Student: The target is pyridoxal kinase from Ecdysozoa, possibly one domain of it, and the binder is a 78-residue minibinder.
Target sequence: MKTVEERLKEERKNKRVLSIQSHVVSGYAGNKCSVFPLQLHGFEVDFINSVQFSQHTGHKVVRGQRLTKDDLDILYQGLKENGINKYSHILTGYCGDPSFLHTIANIVSDLKTLYKEDLLYVCDPVMGDGGEYVSCKIHVFNNCNI
Starting binder, our first template: GEAEIAASLEAQLDFVLSQEGVDAADALSAISSLITAARALFLSEARSSGDGDPEEVDREVEKLERSFRRKFERKFFR

Co-folded model of the target and the binder:
């Protein structure tokens, strides 16, 4: 029979997310949109901003930084070296850069080694096209192809 | 549960669409991110219940996506 404290620890173990998505200073995209609903429903969310832009790239002038594959790797290695790379979920947004995608794949592979079938990987499908309406088809990603 | 999850994501999209200056590209990006979050949340609910059906998760996500589609169309096409 589990105590309340033991039950809460197990629930936290099953509700930790690593979210690798975009960020915008003005507007709503990527992590800025998704982190709050996840937290509202009891997830501990560690997020890495794959980009930090002044606003969504659909605007006339956009300034900001893109995280490099090496920067992503360094951040993950820091989590791992401190023994805090403990996640039940990994979420990724759209990324067109193959080298960054390979680093994401390495992170997912490392987490799958640690957590196997307990890790849920959720990938962002292609949904938008230049501001036009699109029909979104949701993919079930149990162990997404990487 | 799923109803509370859906309600909160609907409310988040309503908030995004209400912001001055939001355009269709912003809204589509927000929708994509919210659907990604929804899938994670519904999968977590299904796993916790122990009787989760992946097809039920897909149906719940599709239902939410249809609702998001209607809100997007109302804002930008009608």
């Amino acid at each position: 029979m589990k105590t309340v404290e033991e039950r809460l620890k197990e629930e936290r173990k099953n509700k930790r997310v690593l979210s690798i998505q975009s960020h915008v200073v003005s507007g709503y995209a990527g992590n800025k949109c998704s982190v709050f609903p996840l937290q509202l429903h009891g997830f501990e969310v560690d997020f890495i901003n794959s980009v930090q832009f002044s606003q969504h790239t659909g605007h006339k002038v956009v300034r900001g930084q893109r995280l490099t594959k090496d920067d992503l790797d360094i951040l993950y290695q820091g989590l791992k070296e401190n023994g805090i790379n403990k996640y039940s979920h990994i979420l990724t947004g759209y990324c067109g850069d193959p080298s960054f995608l390979h680093t994401i794949a390495n992170i997912v592979s490392d987490l799958k080694t640690l957590y196997k079938e307990d890790l849920l990987y959720v990938c962002d499908p292609v949904m938008g096209d230049g501001g036009e309406y699109v029909s979104c088809k949701i993919h079930v990603f149990n162990n997404c192809n990487i | 549960g799923e109803a509370e999850i859906a309600a909160s994501l609907e409310a988040q999209l309503d908030f995004v669409l209400s912001q001055e200056g939001v355009d269709a590209a912003d809204a589509l990006s927000a929708i994509s991110s919210l659907i990604t979050a929804a899938r994670a949340l519904f999968l977590s609910e299904a796993r916790s219940s122990g009787d989760g059906d992946p097809e039920e998760v897909d149906r719940e996500v599709e239902k939410l996506e249809r609702s998001f589609r209607r809100k997007f169309e109302r804002k930008f096409f009608r």

Tutor: Nothing here has been tested at the bench: the structures and every effect on binding are model predictions.

Student: Assess whether Ser33→Thr damages binding to the target.

Tutor: It does; predicted binding suffers, so the template stays. Ser33 sits on the binder's second helix, where its side chain hydrogen-bonds to the backbone of the target's Gly30. Thr33 keeps that bond and also touches the target's Cys33 and Ser34, but the modelled pose shifts. Binder residues Thr36 and Ala37 lose contacts with the target's Leu91 and Ser34. The extra methyl is probably too bulky for this close contact.

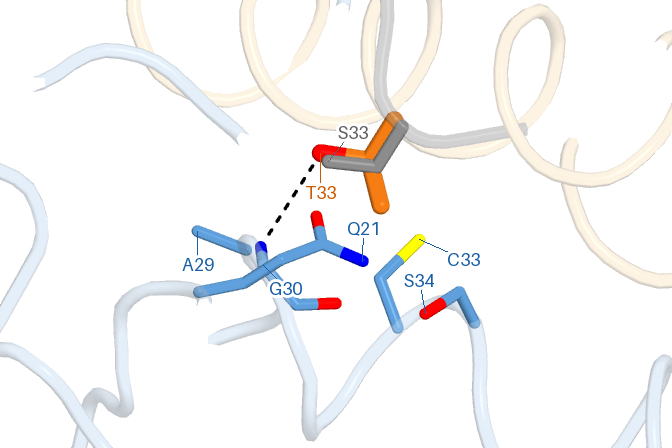
Ser33→Thr beside the target's Gly30, Cys33 and Ser34, with the old side chain gray, the new one orange and target residues blue. Dashes in these pictures mark polar contacts in a single prediction; some don't hold up in repeat predictions, and the text doesn't count them.

Student: Good or bad for binding: Arg47→Gln?

Tutor: Bad, by prediction, and the template is unchanged. Arg47, near the end of helix 2, hydrogen-bonds to the backbone of the target's Asp118 and lies against Asp118 and Leu120. Gln47 loses the bond and keeps only faint contact with the target's His89 and Leu120. Glu117 and Asp118 make this patch of the target acidic, so losing a positive charge likely hurts.

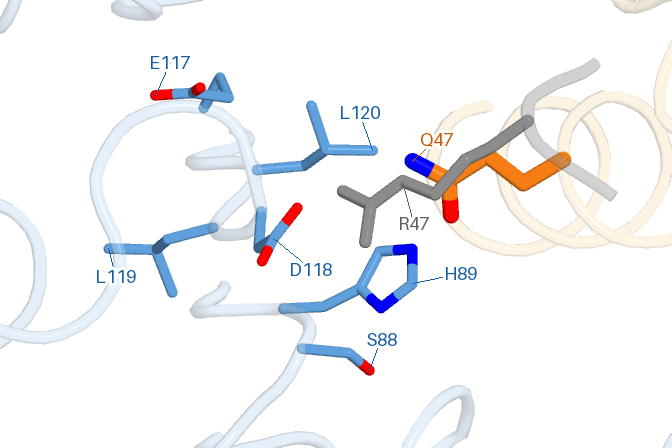
Arg47→Gln near the target's His89, Glu117, Asp118 and Leu120.

Student: Would the mutant with Glu4→Gln, Leu28→Phe and Arg47→Gly outcompete the template for the target?

Tutor: No, the prediction is that it would lose, so the template stays. Position 4, on helix 1, only grazes the target's His41 before and after. On helix 2, Leu28 contacts the target's Gly128 and Gly131, while Phe28 contacts Met127 and Gly128. Gly47 has no side chain to replace arginine's hydrogen bond and packing, which is a likely cause, though the three mutations aren't separated.

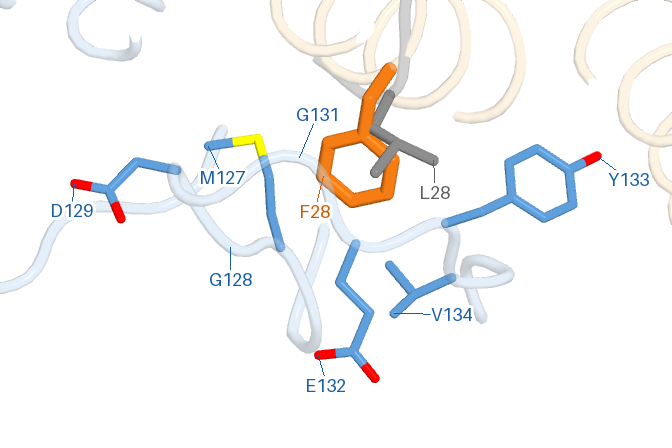
Leu28→Phe beside the target's Met127, Gly128 and Gly131.

Student: I'm planning to introduce Glu4→Arg and Leu34→His together. What happens to binding?

Tutor: Binding is expected to decrease, and the template holds. Leu34, on helix 2, rests on the target's Cys33; His34 makes only slight contact with Pro37. The pose also moves: binder residues Phe15 and Gln19 leave the target's Tyr28, and Ala40 leaves Leu91. Arg4 still just brushes His41. Swapping a greasy side chain for a polar one at 34 is a plausible cause, but the pair can't prove it.

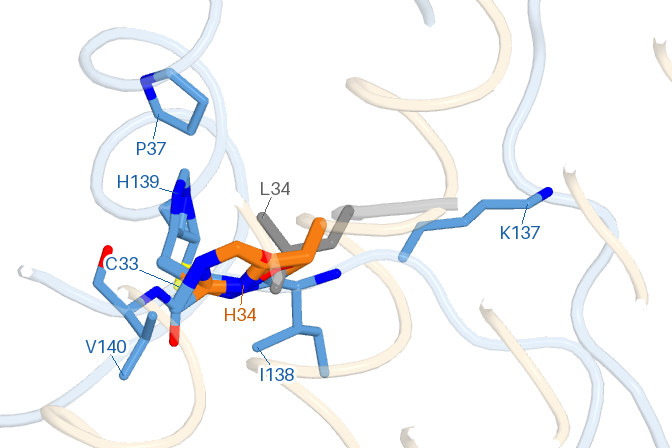
Leu34→His near the target's Cys33 and Pro37.

Student: Can I order Gln19→Glu, Glu65→Ala and Phe77→Trp without worrying about losing binding?

Tutor: No, binding likely drops according to the model, and the template remains. Glu19, in the loop after helix 1, still touches the target's Tyr28, and position 77 on helix 3 touches nothing on the target in either form. Ala65, also on helix 3, is too short to keep Glu65's contact with the target's Ile138. Binder residue Gln12 also loses Pro37. Which mutation matters most is unresolved.

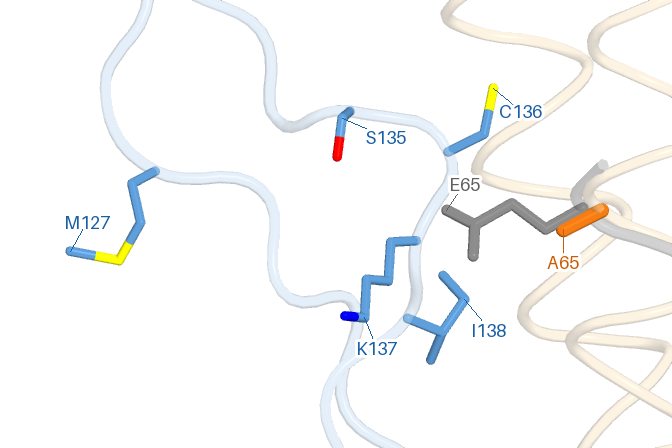
Glu65→Ala near the target's Ile138 and Lys137.

Student: For the Val16→Ile mutant, indicate the direction of any change in binding to the target.

Tutor: Upward: binding is predicted to improve, and Ile16 joins the template. This helix 1 residue lies against the target's Tyr28 in both forms. Isoleucine is larger and greasier, which probably suits that aromatic ring. On helix 2, Ser33 now touches the target's Cys33, and Thr36 gains a hydrogen bond to Asp124, although Phe15 gives up its contact with Tyr28.

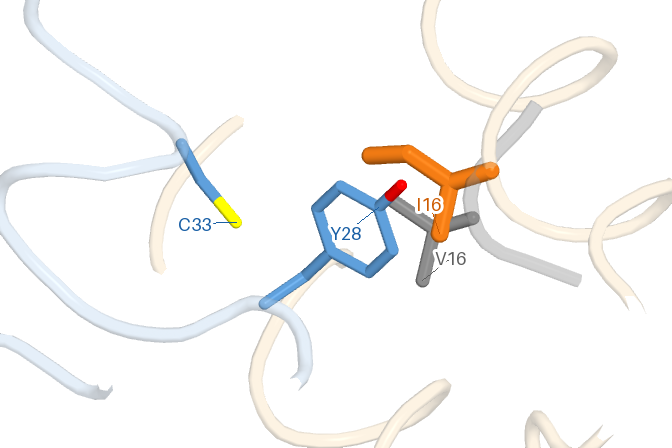
Val16→Ile against the target's Tyr28, with Cys33 nearby.

Student: With Ile16 in place, assess whether Ala30→Gly plus Arg47→Gln damages binding.

Tutor: It does; the predicted loss is large, and the template stays. Gln47 again gives up arginine's hydrogen bonds, here to the backbone of the target's Glu117 and Asp118. Position 30, on helix 2, makes only light contact with the target either way, but glycine tends to loosen a helix. Gln47 alone was already unfavorable in the earlier template; how much Gly30 adds is unknown.

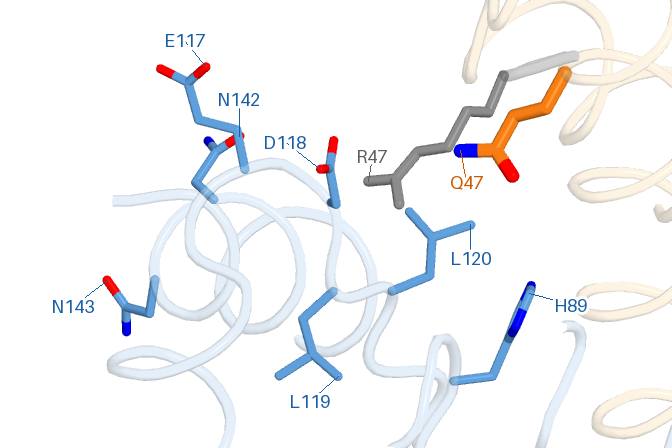
Arg47→Gln, from the double mutant, near the target's Glu117, Asp118 and Leu120.

Student: Good or bad for binding: Ser29→Gly with Ala40→Tyr?

Tutor: Bad, and by a wide predicted margin; the template is kept. Both residues are on helix 2. Ala40 touches only the target's Leu91, whereas Tyr40 reaches Val17, Leu38, Phe43, His89, Leu120 and Val122. So more contact doesn't guarantee better predicted binding. Gly29 keeps only weak contact where Ser29 met the target's Ala29 and His56. Tyrosine's polar hydroxyl in a mostly greasy pocket may be costly, but Gly29 could be to blame instead.

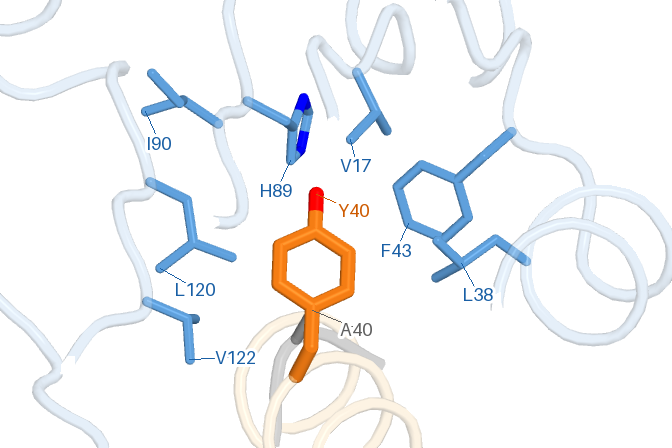
Ala40→Tyr among the target's Val17, Leu38, Phe43, His89 and Val122.

Student: Would a mutant with Ile5→His, Asp23→Gln and Ala30→Tyr outcompete the template?

Tutor: No, it would plausibly lose, and heavily, in the model; the template stands. In the template, Ile5 on helix 1 packs against the target's His41, the loop residue Asp23 hydrogen-bonds to His59, and Ala30 lies close to Tyr28 and Cys33. For the triple mutant, the model can't place the binder reliably, so there are no new contacts to interpret. A bulky tyrosine at tight position 30 is one suspect among three.

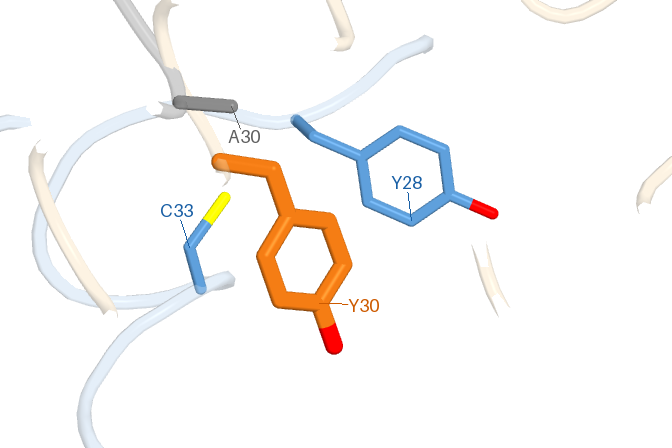
Ala30→Tyr near the target's Tyr28 and Cys33.

Student: I'm planning to introduce Ser33→Thr again, now alongside Ile16. What happens to binding?

Tutor: Binding is again predicted to decrease, and the template keeps Ser33. Thr33 still bonds to the backbone of the target's Gly30 and adds contact with Ser34. Elsewhere on helix 2, Ser29 loses the target's Ala29, and Thr36 loses both its hydrogen bond and its packing with Asp124. As in the first template, the added bulk seems to disturb its neighbors.

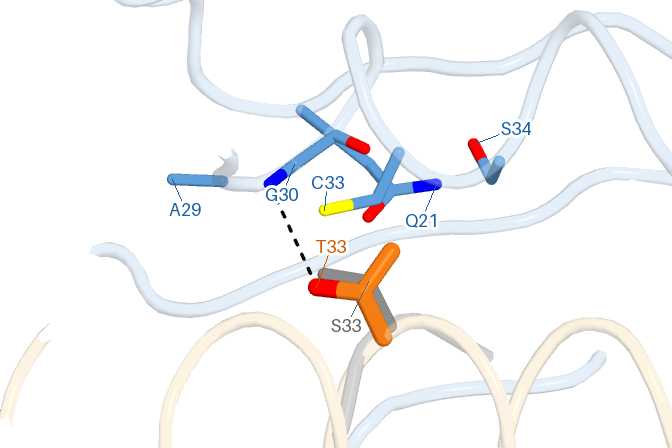
Ser33→Thr in the Ile16 template, beside the target's Gly30, Cys33 and Ser34.

Student: Can I order Ile5→Leu without worrying about losing binding?

Tutor: No, binding is likely to drop, the model says, so Ile5 stays. Both side chains pack on the target's His41, and they are equally greasy and the same size, differing only in where they branch. The contacts don't explain the loss.

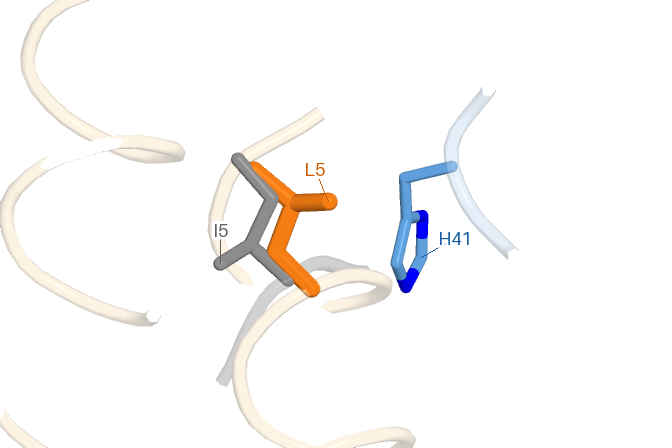
Ile5→Leu against the target's His41.

Student: For the mutant with Ala25→Ser, Ser29→Ala and Ala40→Phe, indicate the direction of any change in binding.

Tutor: Upward, and by a large predicted margin; all three mutations enter the template. They lie on helix 2. Phe40 fills the pocket formed by the target's Val17, Leu38, Phe43, His89, Leu91 and Val122, where a greasy aromatic ring should fit well. Ala29 still packs on His56, and Ser25 only skims Gly58. Phe40 gains the most contact, but the three aren't tested apart. Nor does the contrast with Tyr40 settle matters, since that mutant carried Gly29.

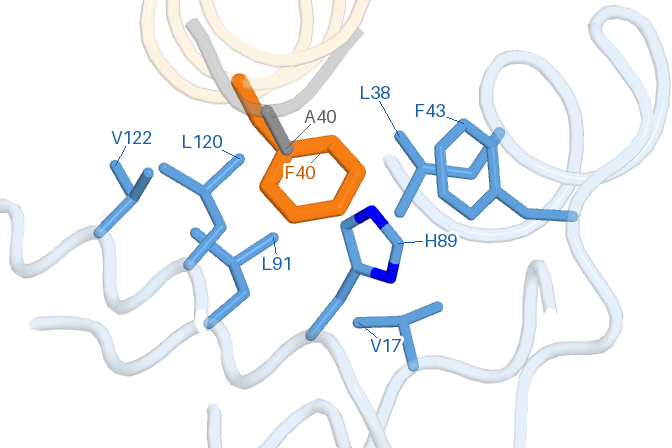
Ala40→Phe among the target's Val17, Leu38, Phe43, His89, Leu91 and Val122.

Student: Assess whether Arg66→Val damages binding to the target.

Tutor: It doesn't; predicted binding is stable, and the template is left as it was. Position 66, on helix 3, has no steady contact with the target in either form, which fits the flat result. The one recorded loss is elsewhere: Thr36 no longer packs on the target's Asp124.

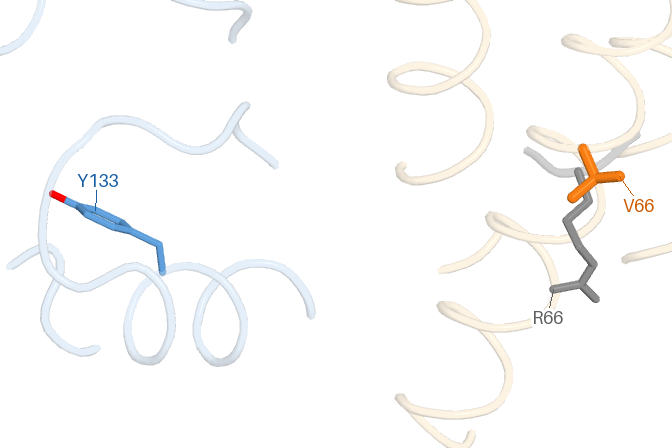
Arg66→Val, with the target's Tyr133 shown.

Student: Good or bad for binding: Gln12→Tyr with Ala37→Val?

Tutor: Good, by prediction, and both mutations are carried forward. Gln12, on helix 1, only skims the target's Phe36 and Pro37; Tyr12 packs firmly on both, as an aromatic ring often does with proline or another ring. On helix 2, Ala37 touches the target's Ser34, while the larger Val37 also reaches Pro37 and Leu38. Either or both could drive the gain.

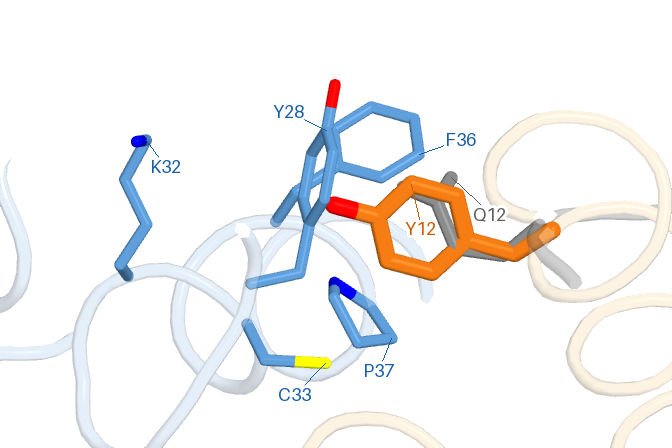
Gln12→Tyr against the target's Phe36 and Pro37.

Student: Would the Arg47→Lys, Ser49→Thr mutant outcompete the template?

Tutor: Plausibly not; the model has them evenly matched, and the template stays. Lys47 hydrogen-bonds to the backbone of the target's Glu117 instead of Asp118, and still packs on Asp118. Keeping the positive charge beside this acidic patch probably preserves binding. Position 49, further along helix 2, has no steady contact with the target before or after.

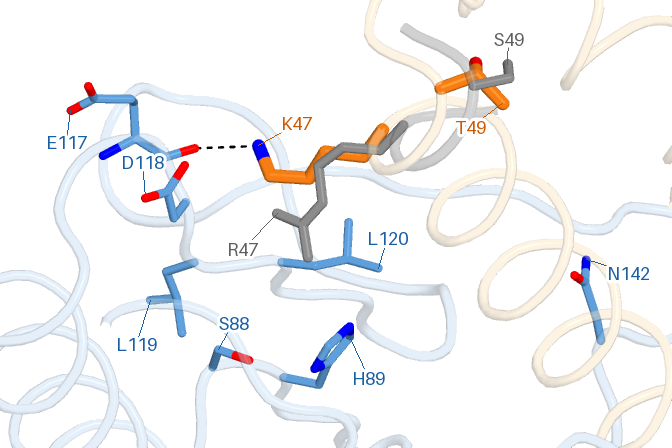
Arg47→Lys and Ser49→Thr near the target's Glu117, Asp118 and Leu120.

Student: I'm planning to introduce Asp26→Arg. What happens to binding?

Tutor: Binding is predicted to stay put, so the template is unchanged. Asp26, at the start of helix 2, hydrogen-bonds to the target's His59. Arg26 bonds to the target's Ser26 instead and packs on Ser26, Gly27 and His59. Binder residue Val22 loses Tyr28. The new contacts may simply offset the lost ones.

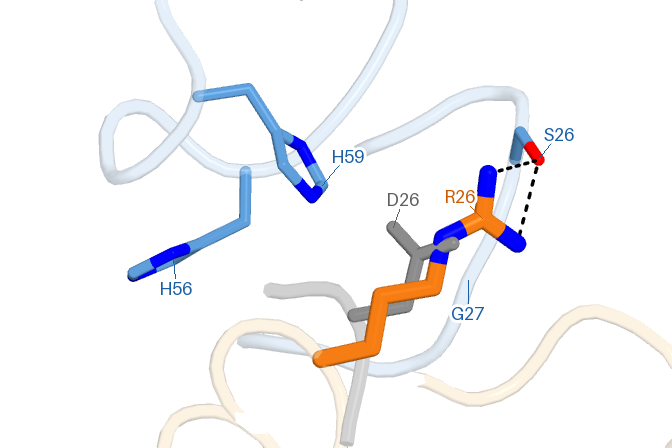
Asp26→Arg near the target's Ser26, Gly27 and His59.

Student: So which design finishes as the overall best?

Tutor: The template that gained Tyr12 and Val37, which also carries Ile16, Ser25, Ala29 and Phe40. It is predicted to bind far better than the starting design.
Final binder: GEAEIAASLEAYLDFILSQEGVDASDALAAISSLITVARFLFLSEARSSGDGDPEEVDREVEKLERSFRRKFERKFFR

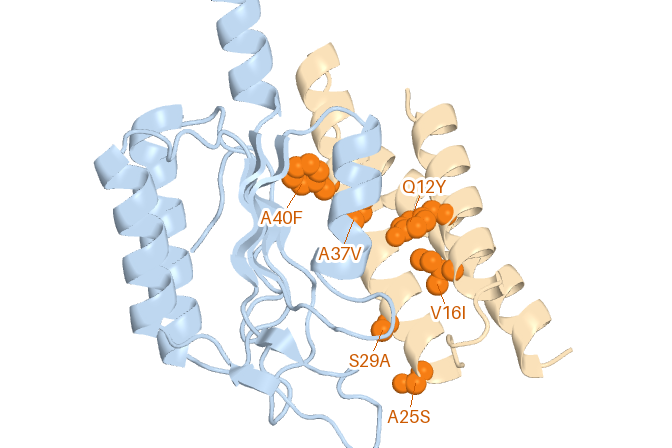
The whole final complex, with the target pale blue, the binder pale orange and the side chains that differ from the start as orange spheres.

Student: What does this target want from a binder?

Tutor: The predictions favor a greasy face on helices 1 and 2. Position 16 favors isoleucine over valine against the target's Tyr28, and position 5 favors isoleucine over leucine against His41. Phenylalanine at 40, tyrosine at 12 and valine at 37 all came in with favorable combinations, so their separate shares are uncertain. Leucine at 34 looks worth keeping, though histidine was tried there only alongside another mutation.

Polar chemistry matters at fewer places. Position 47 wants a positive charge beside Glu117 and Asp118: arginine and lysine look equivalent, while glutamine loses. Position 33 wants serine, small enough to sit close while bonding to the backbone of Gly30; threonine lost in both templates. Position 26 accepts either aspartate or arginine.

Avoid adding bulk at 33 or removing the charge at 47. Be wary of glycine at 29 or 30, tyrosine at 30 and tyrosine at 40, though each was seen only in a losing combination. And don't judge a mutation by contact alone: the Tyr40 mutant gained plenty and was still predicted to bind far worse.